Engineer: The target is the FDX-ACB domain of the phenylalanine--tRNA ligase beta subunit from Prochlorococcus marinus subsp. pastoris: PTVPKMERDINFIFNKKYLVSEIISQIKKSGTKLLENVNLIDVYDDDSFGKEFISYTFRLSYRDSEKTLLDSDIGYLHDSVVEIIEKKFSTKLR

The starting nanobody, numbered sequentially, is: QGQLVESGGGLVQPGGSLRLSCADAGSTLGKAITGWYRQAPGKERELVARIDFSGDTGYADFVKGRFTISRDNAKSTLYLQMNSLKPEDTAMYYCAKLQNTESGRPRTYWGQGTRVTVSA

Co-folded model of the target and the binder:
Amino acid sequence: PTVPKMERDINFIFNKKYLVSEIISQIKKSGTKLLENVNLIDVYDDDSFGKEFISYTFRLSYRDSEKTLLDSDIGYLHDSVVEIIEKKFSTKLR
Amino acid sequence: QGQLVESGGGLVQPGGSLRLSCADAGSTLGKAITGWYRQAPGKERELVARIDFSGDTGYADFVKGRFTISRDNAKSTLYLQMNSLKPEDTAMYYCAKLQNTESGRPRTYWGQGTRVTVSA
């Protein structure tokens, strides 16, 4: 494997009613074939506003087997993934 | 910066009402889980009410329908309408928000507080 990955971490507070598998599934759907892998890399149980919320961090690995990706190659795609997660799971990054 | 400034506290008789306000200079209330905490002398700070990213609200059991939280995103202001106040509600009331970050764990921002005293 000679083509490097481009990784992005996303961290959100979620309501615990949403399963991690649901969130990963939605990320994978949103990322197209360029999104090679999604890993849950951190869990932080934040109960400052009640026990129904939890923070997850996912690491998204983007790769094209044919070329080295630049930030500009995935910028809109990654922003779209973030926006879809915000809407589907009732959370907001910005 | 998450500068939050509370106002509207004061002295009120039992059974009275107060409306607390919290202005957010950062204009990010609609992009955070936000709420009110209170702390009475000698006690731990406790959640009173919160409103999440989608506008769904939650209240501590002791509220029992007496308080209403609301948020005006256009004015960047969080409110707590407090009715049927009791001496037990005497406390410093704090506005707070828990805000997502792009790549790190979420951050909590606190206001300086506004004092509510319920006394005959």

Analyst: Every structure and binding outcome here comes from prediction, not measurement.

Engineer: What happens with G to S at binder position 30 and G to K at 58?

Analyst: Predicted affinity increases, and this variant becomes the baseline. In CDR1, S30 only grazes target K92, as glycine does. In CDR2, K58 newly brushes target E52, and binder S54 gains a hydrogen bond to target S90. Charge attraction to E52 may help, but neither substitution is isolated.

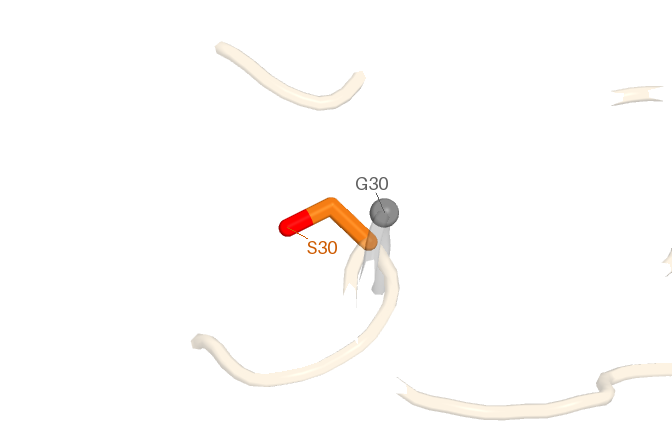
G to S at position 30, with old side chains gray, new ones orange and target residues, when near enough to appear, blue. Dashes in these pictures mark polar contacts in a single prediction; only those that persist from model to model count as bonds in the text.

Engineer: And K to Y at position 31 with G to A at 104?

Analyst: The pair probably diminishes predicted binding, so the baseline stays. In CDR1, Y31 keeps lysine's contact with target R94 and adds K92. In CDR3, position 104 skims target N11 either way. These contacts don't explain a decline.

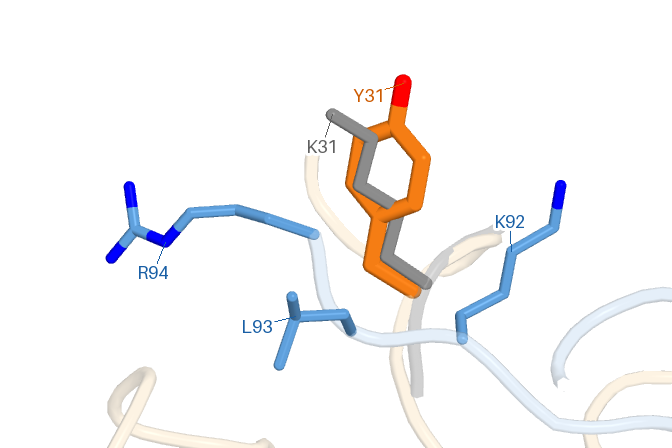
K to Y at position 31, beside target K92, L93 and R94.

Engineer: What about K to G at position 58 with G to A at 104?

Analyst: Predicted affinity decreases sharply, and both are dropped. The original residues lightly touch target E52 and N11, respectively, while the variant cannot be placed reliably. Lost charge or reduced CDR3 flexibility could contribute.

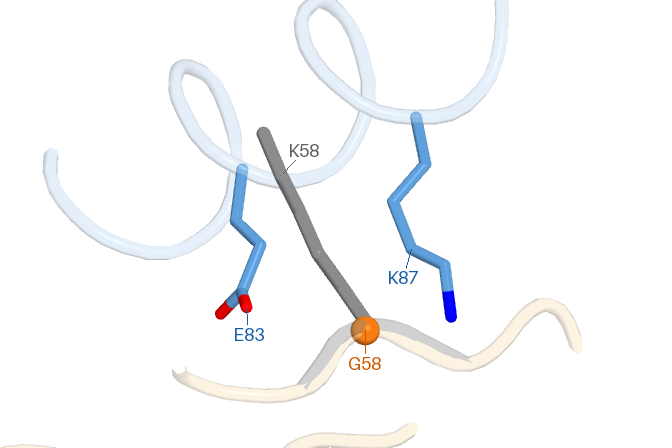
K to G at position 58, with the old binder overlaid on the new pose near target E83 and K87.

Engineer: How about K to D at position 31 and G to S at 104?

Analyst: Predicted affinity is about unchanged, so neither is kept. D31 still rests against target R94 and adds salt bridges to it and K92, while position 104 remains marginal at N11. CDR3 gains contacts, but binder S54 loses its hydrogen bond. Exposed salt bridges may barely repay the cost of shedding water.

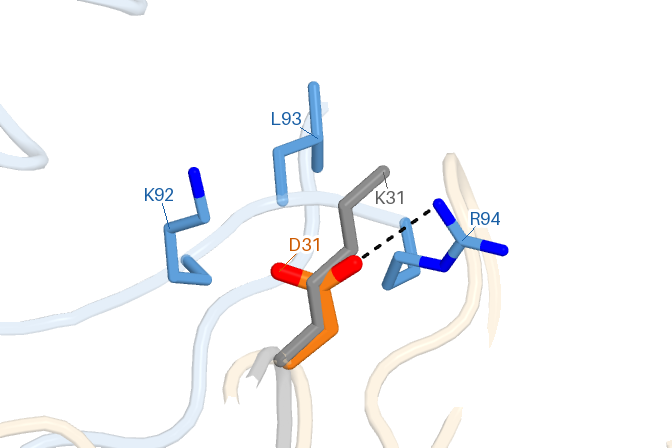
K to D at position 31, beside target K92, L93 and R94.

Engineer: What do T to L at position 101 and S to W at 103 do?

Analyst: They leave predicted binding much the same, and the baseline stands. In CDR3, L101 skims target N11 and L93 as well as threonine's neighbor R94. W103, like serine, finds no lasting partner, so the extra hydrophobic surface seems largely unused.

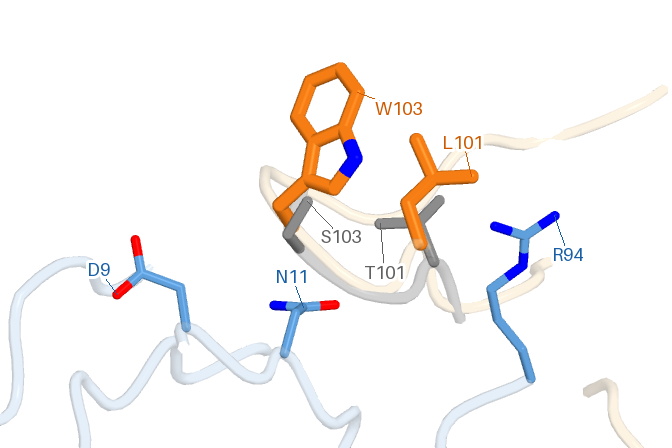
T to L at position 101 and S to W at 103, with target D9, N11 and R94.

Engineer: And K to I at position 31 with F to E at 53?

Analyst: This is predicted to diminish binding greatly and is discarded. In the baseline, K31 meets target R94, and CDR2's F53 lies against target I13, T91 and K92. The variant has no dependable pose. Replacing an aromatic ring with a charge beside isoleucine is a plausible cause, though I31 may contribute.

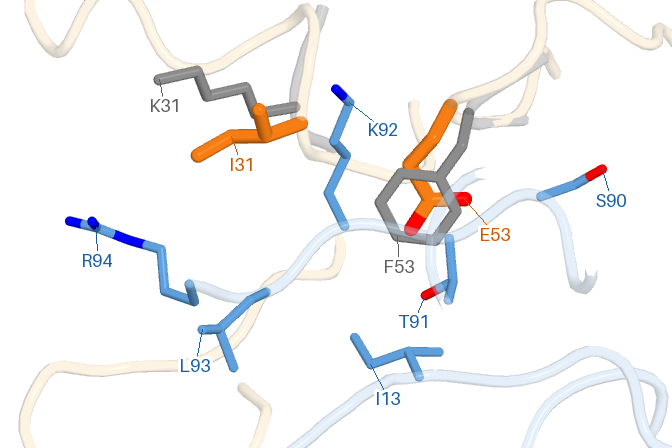
F to E at position 53 and K to I at 31, with target I13, T91, K92 and R94.

Engineer: What about E to S at position 102?

Analyst: Predicted affinity holds steady, and E102 stays. This CDR3 glutamate only brushes target R94, and serine has no consistent contact. Elsewhere, a hydrogen bond to target T57 appears and one to S48 disappears, perhaps balancing out.

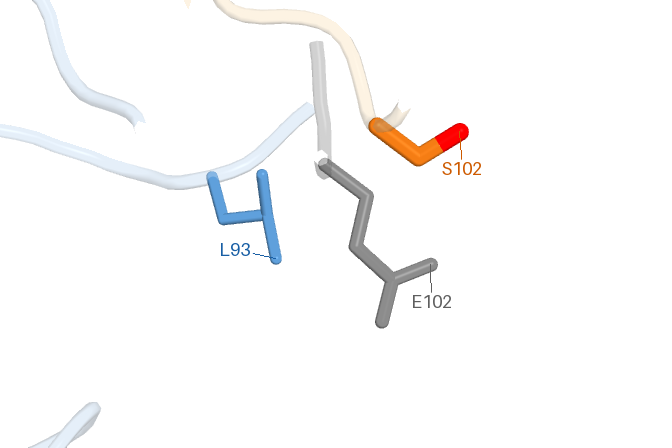
E to S at position 102, near target L93.

Engineer: And I to E at position 33?

Analyst: Predicted affinity decreases steeply, so isoleucine remains. From CDR1 it nestles against the target's F49 and F53, whereas glutamate yields no trustworthy pose. This aromatic patch likely tolerates a buried charge poorly.

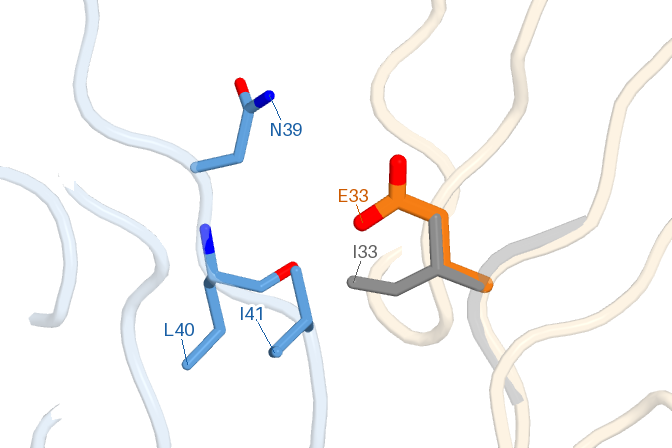
I to E at position 33, with the old binder overlaid on the new pose near target N39, L40 and I41.

Engineer: What about G to I at position 35?

Analyst: It is predicted to boost binding and joins the baseline. This CDR1 position's light contact moves from target F49 to S48. Target F49 leaves binder I33, Y37 and L47 and meets P106, while binder F53 and E102 gain target S90 and L93, respectively. The added bulk may help by reseating the interface.

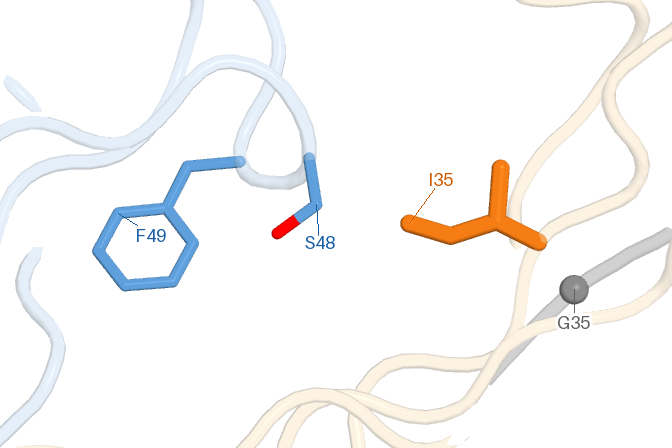
G to I at position 35, beside target S48 and F49.

Engineer: On this baseline, what do T to L at position 101 and S to W at 103 do?

Analyst: They bring a large decrease in predicted affinity and are dropped. Position 101 stays peripheral, and W103 reaches target D9, which serine does not. However, binder N100 loses its hydrogen bond to target T91, and binder K31 and F53 part from target R94 and S90. The same pair is neutral earlier, so the interface with I35 may accommodate this bulk less easily.

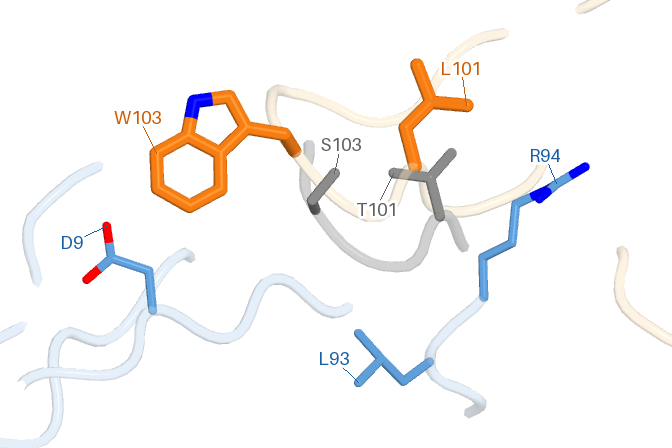
T to L at position 101 and S to W at 103, with target D9, L93 and R94.

Engineer: And K to Y at position 31 alone?

Analyst: Predicted binding hardly moves, and the baseline is retained. Tyrosine again adds target K92 to the existing R94 contact, and binder K58 forms a salt bridge with target E52. Extra contacts need not raise predicted affinity.

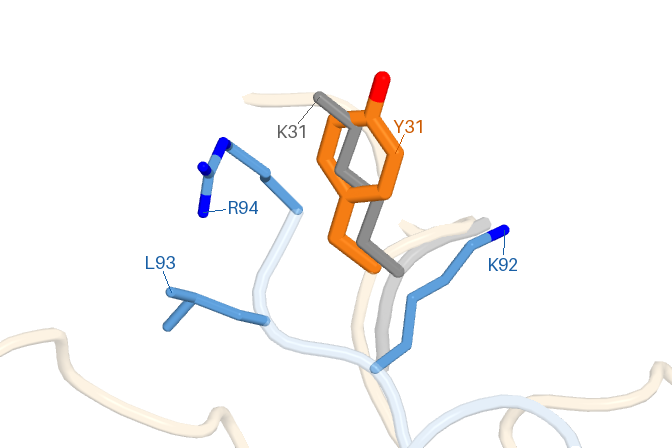
K to Y at position 31, with target K92, L93 and R94.

Engineer: How about I to N at position 35 and R to L at 105?

Analyst: Predicted affinity decreases, so neither carries forward. N35 loses isoleucine's slight touch on target S48, whose backbone also loses its hydrogen bond with binder Y37. In CDR3, L105 preserves packing against target Y44 but cannot replace arginine's salt bridge to D42. Either substitution could be responsible.

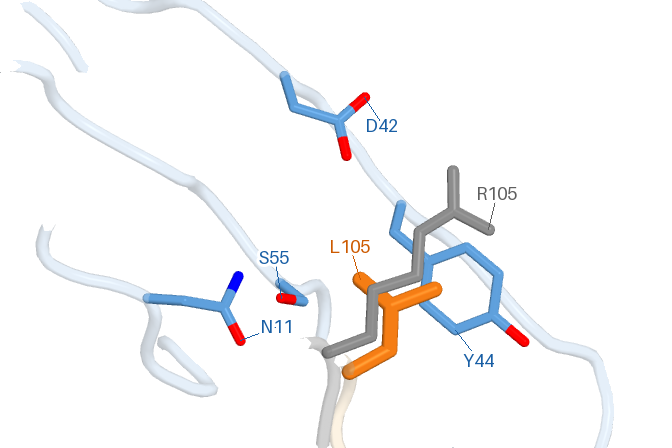
R to L at position 105, among target N11, D42, Y44 and S55.

Engineer: And T to L at position 101 with S to Y at 103?

Analyst: These are predicted to diminish binding severely and are set aside. Baseline T101 only grazes target N11 and L93, S103 has no stable partner, and the variant's placement is uncertain. Contacts offer no explanation, though bulky residues might distort CDR3.

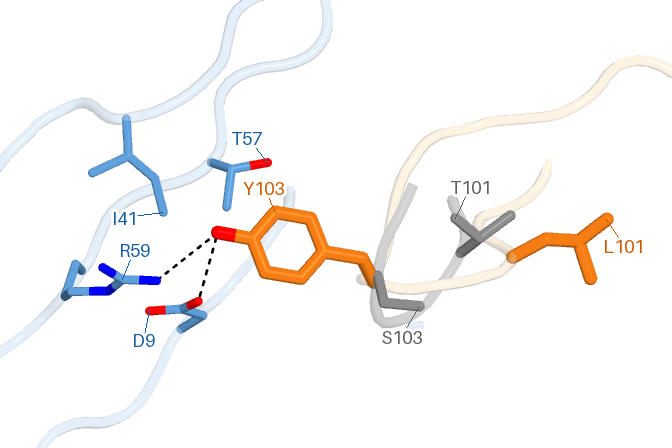
S to Y at position 103 and T to L at 101, with the old binder overlaid on the new pose near target D9, I41, T57 and R59.

Engineer: What about D to M at position 52 and R to V at 105?

Analyst: Predicted affinity decreases greatly, leaving the baseline in place. CDR2's D52 lightly touches target F53, while R105 engages target D42 and Y44. No convincing pose emerges for the variant. Both variants lacking R105 fare worse, suggesting its salt bridge matters, although neither isolates it.

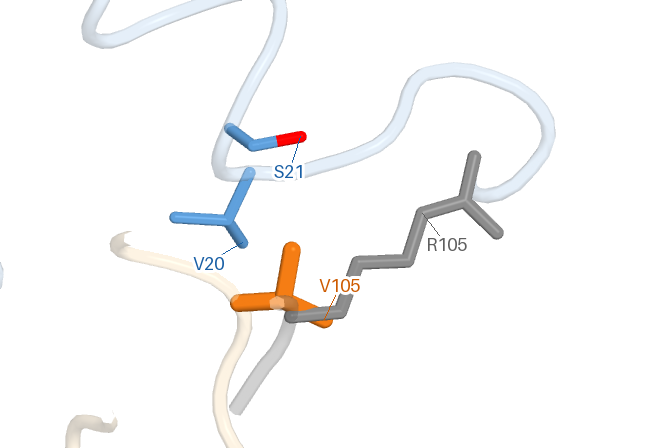
R to V at position 105, with the old binder overlaid on the new pose near target V20 and S21.

Engineer: And K to Y at position 31 with A to M at 96?

Analyst: Together they are predicted to boost binding, and both are kept. Y31 lies against target R94, as lysine does. In CDR3, M96 reaches target S48, where alanine makes no lasting contact. Binder T108 and W110 leave S48, with T108 moving to target F49. Since Y31 alone is neutral, methionine's longer, flexible side chain likely supplies the gain, possibly in concert with tyrosine.

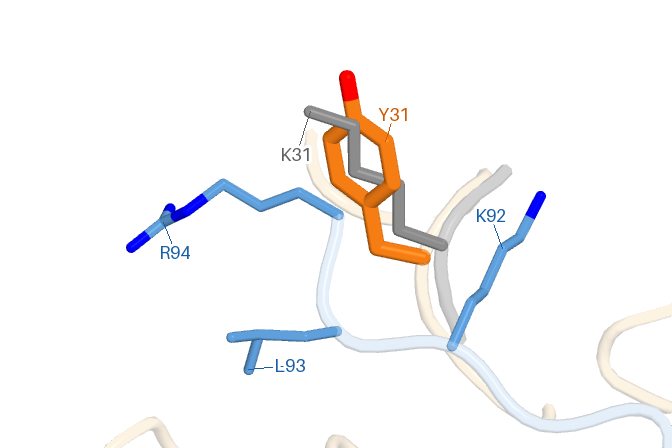
K to Y at position 31, near target K92, L93 and R94.

Engineer: Which design comes out best overall?

Analyst: That variant, carrying S30, Y31, I35, K58 and M96, has far higher predicted affinity than the start and a confidently modelled interface: QGQLVESGGGLVQPGGSLRLSCADAGSTLSYAITIWYRQAPGKERELVARIDFSGDTKYADFVKGRFTISRDNAKSTLYLQMNSLKPEDTAMYYCMKLQNTESGRPRTYWGQGTRVTVSA

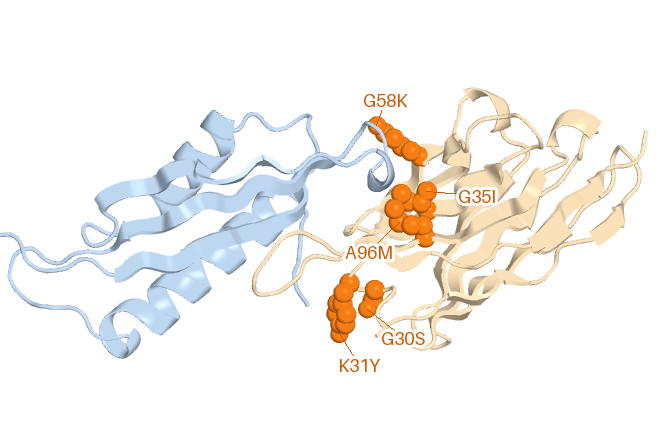
The final complex, with the target pale blue, the binder pale orange and side chains differing from the start as orange spheres.

Engineer: What does this target want from a binder?

Analyst: The predictions favor nonpolar side chains over the target's I13, Y44, F49 and F53, supplied by binder I33, F53, L98 and P106. They also favor larger hydrophobic residues at binder positions 35 and 96, near target S48.

Polar partners surround that core. Binder N100 hydrogen bonds to target T91 and the backbone of I13 and K92, and framework Y37 to the backbone of target S48. Positive binder residues meet the target's acids, R105 at D42 and both R50 and K58 at E52, while binder E102 pairs with target R94.

Binder positions 31 and 102 appear fairly tolerant. The predictions argue against glutamate at 33 and, from paired substitutions only, against glutamate at 53, alanine at 104, losing R105, or combined bulk at 101 and 103 once I35 is present.